# Editing a nanobody against a DUF3562 domain-containing protein

The target is a DUF3562 domain-containing protein from Nocardioides.

Target sequence: MDSMATPEATTLEETAVAQVSARLRTRFPDTTPETIDWVVRGALHEFDGHRIRDFVPILVERDAIDLLRGSPTSLTG

Starting nanobody, numbered sequentially along the chain: QVQLQESGGGLVQAGGSLRLSCAASGSVSSPKYTGWYRQAPGKQRELLASIWSAGYTHYADSVKDRFTISRDNAKNTVYLQINSLKPEDTAVYYCNSYVRRGLSGLPHYWGQGTQVTVSS

A model of the two together, with the target as the first chain:
Amino acid sequence: MDSMATPEATTLEETAVAQVSARLRTRFPDTTPETIDWVVRGALHEFDGHRIRDFVPILVERDAIDLLRGSPTSLTG
Amino acid sequence: QVQLQESGGGLVQAGGSLRLSCAASGSVSSPKYTGWYRQAPGKQRELLASIWSAGYTHYADSVKDRFTISRDNAKNTVYLQINSLKPEDTAVYYCNSYVRRGLSGLPHYWGQGTQVTVSS
């Protein structure tokens, strides 16, 4: 368990990431909540091993929005 | 320009298996994300499985014991093995790859879809 961030940093990051998921559920109502959660978790995992994590929730949200904007319902043309 | 080509769909008996392929061509050689989705008429698009460049994979609960996503980097292809198929798995299956962020082209690429039809 020694690879985890400090308890304070982990708690702040976890809260921020949960808020990302909540915002995205509102922004993408045609996407199931489960799908949004999986996209956010996957984007978060791209930052595993990064030492400086202050911007991780912002970058996760950016990446998740970019991915969700390309959904099949918006690209049928 | 990037193109994705799905293949491997078709008509199969319940209990059968298929391997779907998502082959990328053009300038896309290292996608950040590839996901397999399906959509039946009148239903929401459903994410089934995804694979990220860091190696993280995720599966929908409804398919996690029957579906496996994998990647062959040499062929620039992502596979979805779908086993123990049921009539409820009947849908058009799509792959999606996310390659880059920003302004220099499309951040996403979708295939045309491949039909999977499972007969009882």

All structures and outcomes here are model predictions, not experimental results.

## 1. Y56→W and Y98→F

With Y56→W and Y98→F, the complex is likely no different in strength from that of the starting design, the initial running best. In CDR2, tryptophan kept the tyrosine's contacts with target G42 and H45 and also reached R41. In CDR3, phenylalanine sat more firmly against target D63 and D66. The pose shifted and binder R100 formed a salt bridge with D66, but neither edit was kept.

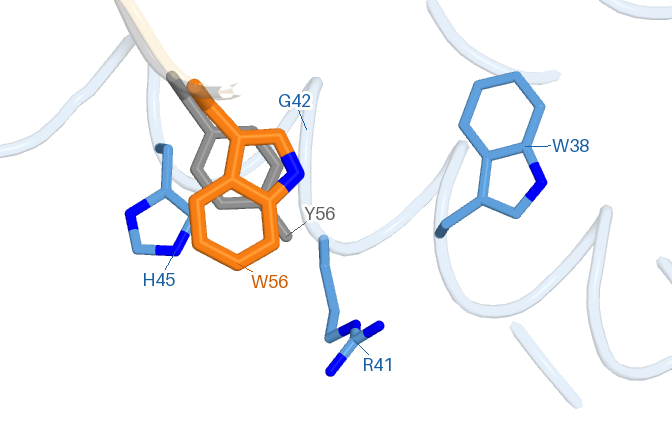
Y56→W beside target W38, R41, G42 and H45, with the old side chain gray, the new one orange and target residues blue. Dashes in these pictures mark polar contacts in a single prediction; the text follows the consensus of the predictions, so the two can differ.

## 2. S53→L and N96→D

The predicted binding outcome for S53→L with N96→D was a wash. Leucine in CDR2 kept the backbone hydrogen bond to target E46 but, having no hydroxyl, lost serine's side-chain bond. At the base of CDR3, position 96 went from grazing target L67 and G70 to grazing S71. Binder Y37 picked up target T73. The running best stood.

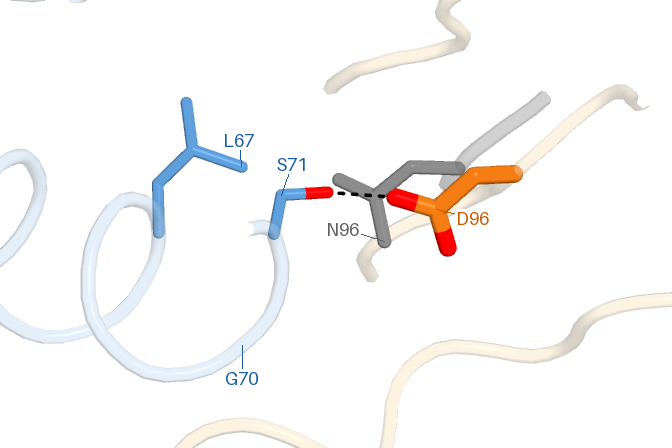
N96→D with target L67, G70 and S71.

## 3. S53→H and A54→S

The binder with S53→H and A54→S was a stronger predicted hit than the running best, and both edits were carried forward. Both positions kept their backbone hydrogen bonds to target E46, while the side-chain bond moved from 53 to the new S54, which also touched target H45. The pose shifted, bringing binder R100 against target R62 and into a salt bridge with D66. A hydroxyl at 54 may be well placed for the E46 carboxylate, though neither edit was tested alone.

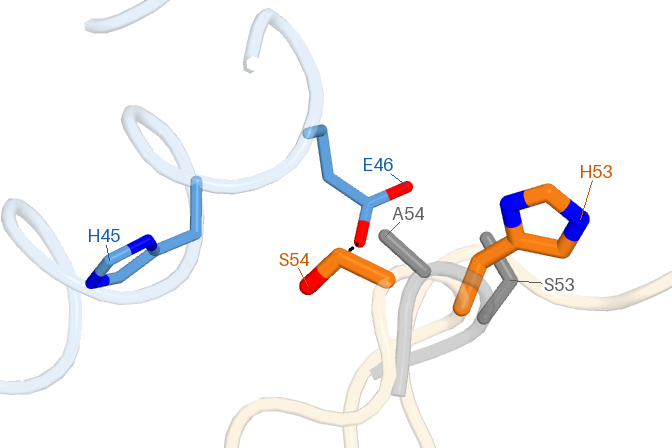
A54→S and S53→H with target H45 and E46.

## 4. W52→Y

Carrying W52→Y, the binder was predicted to bind far worse than the running best, and the edit was dropped. This CDR2 tryptophan had spanned target V39, G42, A43, E46 and L67. The variant could not be placed reliably, so its contacts are unknown. Glycine and alanine leave a shallow hollow on a helix, which a broad indole probably fills better than a smaller ring with a polar tip.

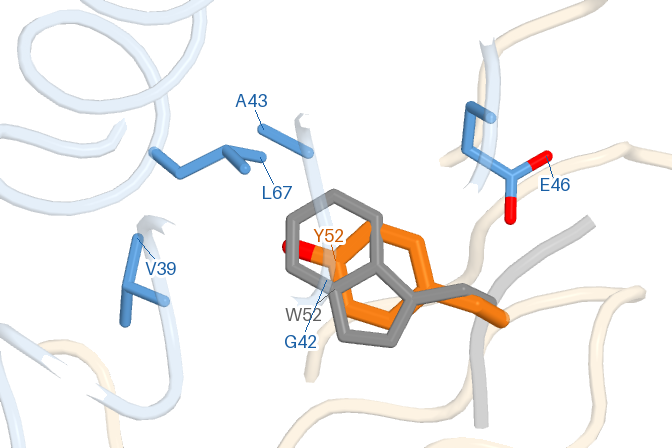
W52→Y with target V39, G42, A43, E46 and L67.

## 5. S54→H

As for S54→H, the binder was expected to end up binding worse, so serine stayed. It had nestled against target H45 and E46, hydrogen bonding to E46 through both backbone and side chain. The histidine variant gave no trustworthy pose. Since alanine and serine had both fitted, the ring may be too bulky where this loop meets the helix.

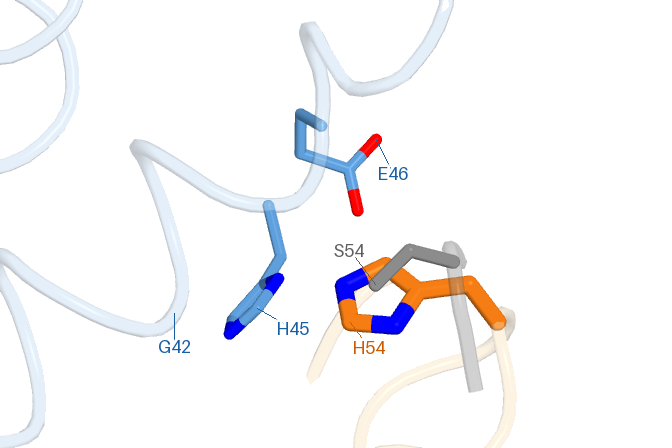
S54→H with target G42, H45 and E46.

## 6. S54→Y and Y56→R

Against the running best, the variant with S54→Y and Y56→R lost on predicted affinity and was set aside. It replaced both the serine bonded to target E46 and the ring lying across target R41, G42 and H45. Its placement was too uncertain to read. Crowding at 54 would fit the previous variant, and arginine near target R41 might be repelled, but the effects cannot be separated.

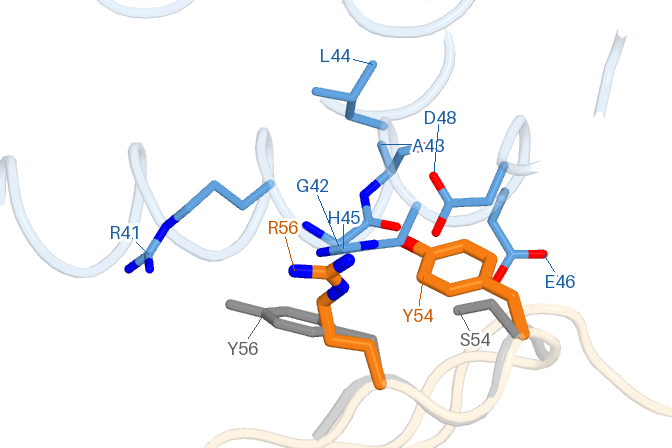
S54→Y and Y56→R laid onto the earlier design's pose, with target R41 through E46 and D48.

## 7. H53→N, R100→H and L106→H

With H53→N, R100→H and L106→H, the complex is likely about as tight as with the running best, which was retained. Asparagine preserved the backbone bond to target E46. In CDR3, R100 had formed salt bridges with target D63 and D66 while lying close to the like charge of R62, and L106 had brushed D66. Neither histidine made a lasting contact. Binder R101 paired with D66 instead, perhaps offsetting the loss.

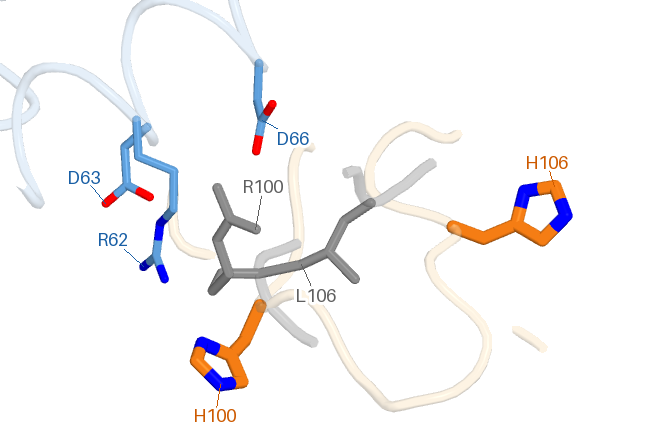
R100→H and L106→H with target R62, D63 and D66.

## 8. H58→A, Y98→L and R100→P

The predicted outcome for H58→A, Y98→L and R100→P was a gain, and all three entered the running best. Alanine in CDR2 still touched target W38. Position 98 traded a hydrogen bond to target D63, and contact with D66, for a nonpolar contact with L67. Proline gave up arginine's salt bridges along with its closeness to target R62.

The pose shifted: binder K32 settled against target D63, binder A60 met W38, and binder D61 no longer sat near the like charge of target E34. Less repulsion and better nonpolar packing may have helped, but no single edit can take the credit.

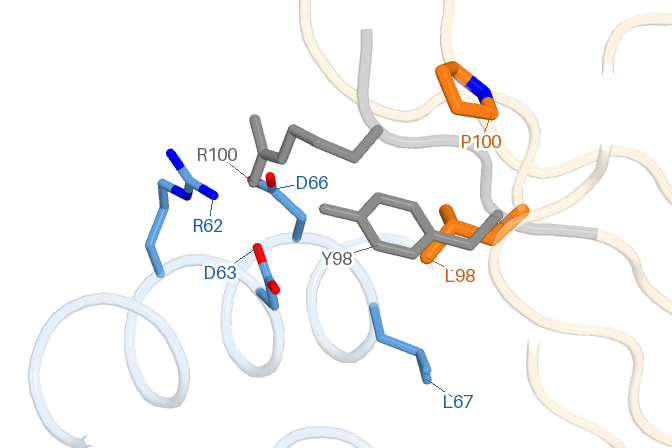
Y98→L and R100→P with target R62, D63, D66 and L67.

## 9. A58→Q

The binder with A58→Q was a stronger predicted hit than the running best, and the edit was kept. Alanine had only rested against target W38. Glutamine kept that contact and hydrogen bonded to both the backbone and the side chain of W38. Its flexible amide can donate and accept hydrogen bonds, which plausibly explains the gain from this lone edit.

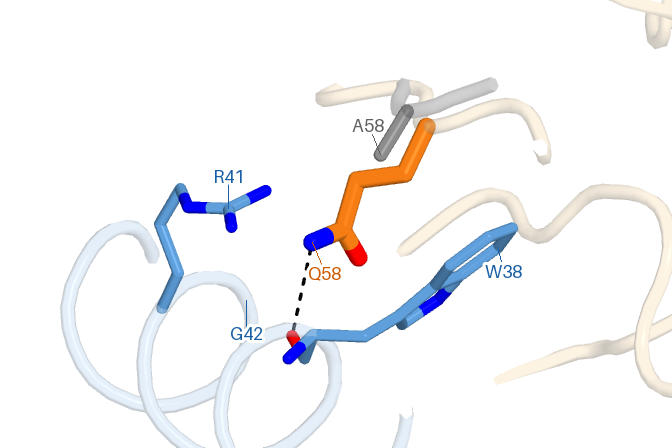
A58→Q with target W38, R41 and G42.

## 10. Y56→W, L98→M and L106→N

Carrying Y56→W, L98→M and L106→N, the binder was predicted to bind like the running best, so none was adopted. Tryptophan again extended the contact from target G42 and H45 to R41, now with a hydrogen bond to H45. Methionine touched target D66 as well as L67, and asparagine added a hydrogen bond to D66. New polar bonds must repay the cost of displacing water, which may be why they brought no net benefit.

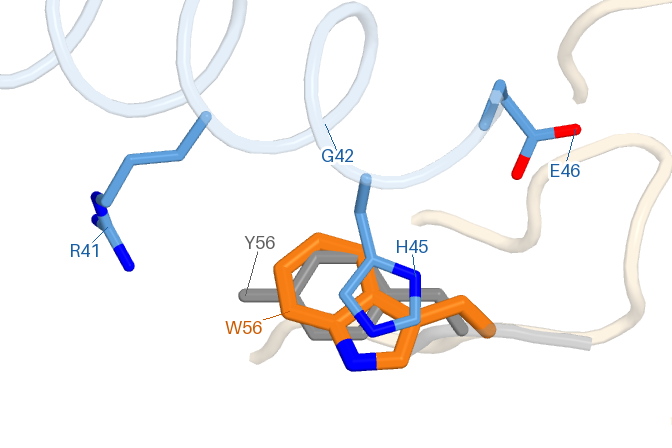
Y56→W with target R41, G42, H45 and E46.

## 11. Y56→K and L98→I

As for Y56→K with L98→I, the binder was expected to bind far worse, and both were discarded. Lysine still reached target H45 but lost G42, while isoleucine touched target L67 as leucine had. The contacts point toward position 56, where a thin, charged chain would cover glycine poorly, although branching at 98 could also have mattered.

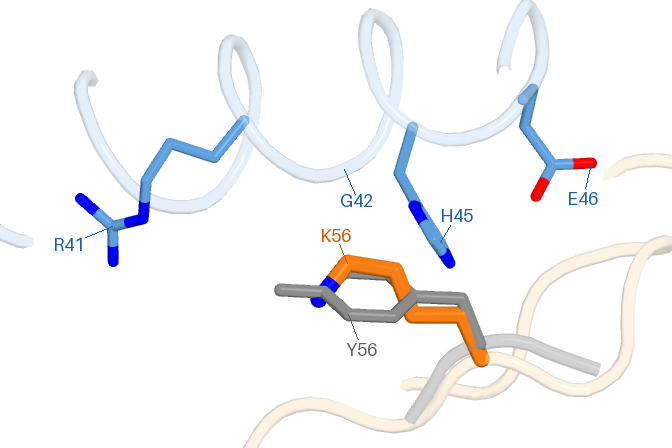
Y56→K with target R41, G42, H45 and E46.

## 12. Y56→I

Against the running best, the Y56→I variant lost heavily on predicted affinity, so tyrosine stayed. Isoleucine likewise kept target H45 and lost G42, and binder framework residue R45 came away from target P72. This lone edit suggests that hydrophobicity is not enough. Tyrosine and tryptophan both covered G42, so a flat ring lying on the exposed helix backbone seems to be what matters.

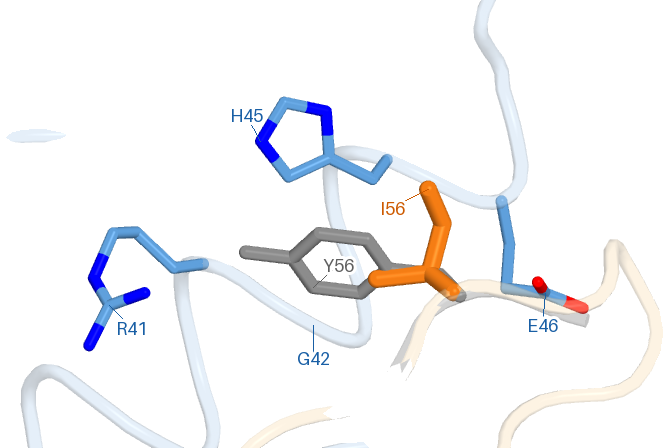
Y56→I with target R41, G42, H45 and E46.

## 13. Y33→E

With Y33→E, the complex is likely looser than with the running best, which stood. This CDR1 position touched target L67 before and after, so the contacts alone do not explain the loss. A carboxylate may be a poor neighbor for leucine, particularly with the acidic target residues D63 and D66 nearby and no new positive charge to offset it.

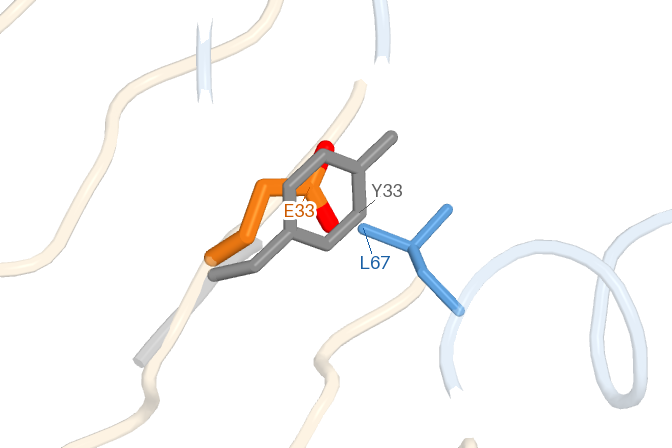
Y33→E with target L67.

## 14. Y59→F, L98→H and L103→I

The predicted outcome for Y59→F, L98→H and L103→I was a wash, and none was kept. Position 59 in CDR2 only skimmed target W38 with either ring, and position 103 in CDR3 had no lasting contact either way. Histidine took over leucine's contact with target L67, suggesting that 98 tolerates polar groups. Binder H108 lost its hydrogen bond to the L67 backbone.

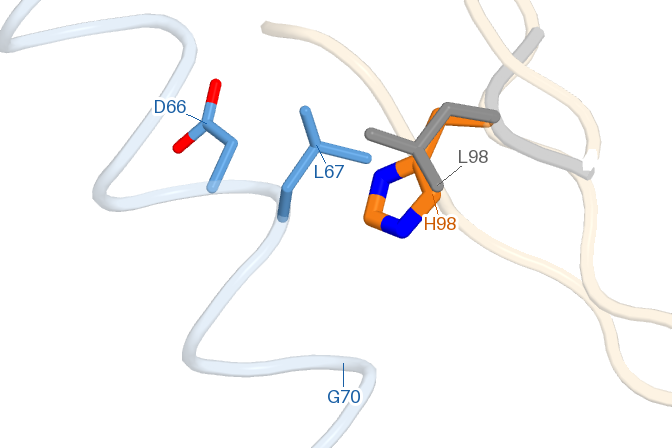
L98→H with target D66, L67 and G70.

## 15. Y33→E and L98→K

The binder with Y33→E and L98→K was a stronger predicted hit and became the running best. E33 no longer held a steady target contact, while K98 lay against target L67. Binder K32 and L106 also reached L67 and binder Y56 reached target R41, although binder R45 lost target P72 and binder A60 lost W38.

Because Y33→E alone had been unfavorable, adding L98→K made the difference in this background. Lysine's hydrocarbon stem can lie on leucine while its charge may balance E33 and the nearby target acids, though no salt bridge from K98 to the target appeared. Whether lysine would help without E33 was not tested.

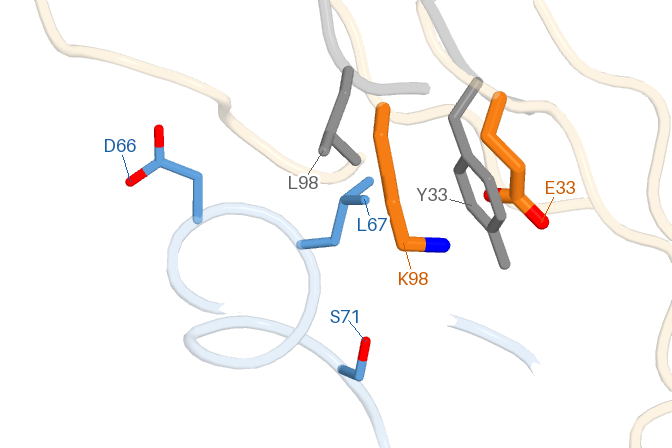
L98→K and Y33→E with target D66, L67 and S71.

## 16. H53→R and Q58→Y

Carrying H53→R and Q58→Y, the binder was predicted to bind far worse, and neither edit was kept. Arginine made a salt bridge with target E46, which histidine had by now only grazed. Tyrosine still touched target W38 but lost glutamine's hydrogen bonds. The pose shifted, and binder K32 left target L67. Losing the amide is a plausible cause, given variant 9, but arginine may share responsibility.

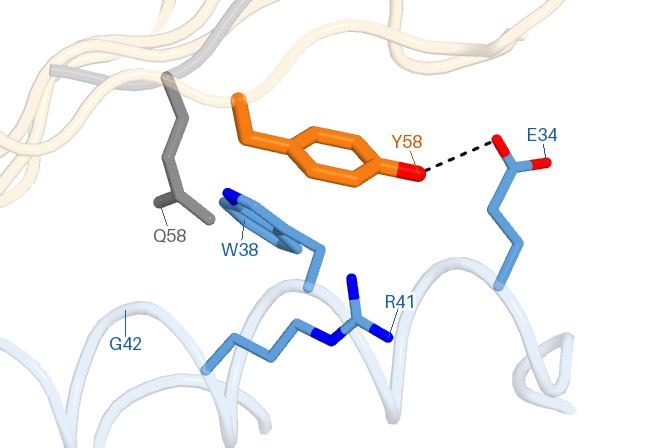
Q58→Y with target E34, W38, R41 and G42.

## What the predictions favor

The overall best was variant 15, carrying Y33→E, S53→H, A54→S, H58→Q, Y98→K and R100→P. It was predicted to bind far better than the start, with a confidently modelled interface.

Final sequence: QVQLQESGGGLVQAGGSLRLSCAASGSVSSPKETGWYRQAPGKQRELLASIWHSGYTQYADSVKDRFTISRDNAKNTVYLQINSLKPEDTAVYYCNSKVPRGLSGLPHYWGQGTQVTVSS

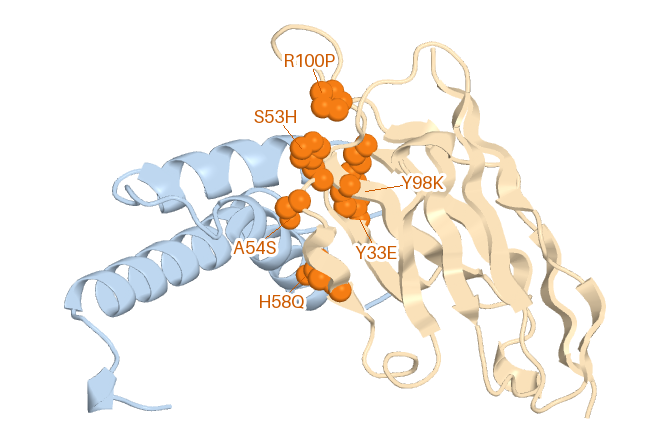
The whole final complex, with the target pale blue, the binder pale orange and side chains that differ from the start as orange spheres.

Along the target helix from W38 to E46, the predictions favor broad aromatic faces flanked by well-placed hydrogen bonds. Binder W52 covers target G42, A43, E46 and L67, and position 56 needs a flat ring over G42. A small serine at 54 suits target E46. Glutamine at 58 suits target W38, supported by binder L47 and S50.

On the other target helix, the predictions favor nonpolar contact around L67 with positive charge nearby. Binder K32, K98 and L106 surround L67, and K32 pairs with target D63. Binder H108 bonds to the L67 backbone, while framework residues W110 and E46 meet target P72 and T76, respectively.

The predictions argue against shrinking binder W52, placing bulk at 54, removing the ring at 56, introducing E33 without K98, or combining R53 with Y58. An added salt bridge or hydrogen bond is no guarantee of better predicted binding, so the aromatic cover and the bonds to target W38 and E46 are the features to preserve first.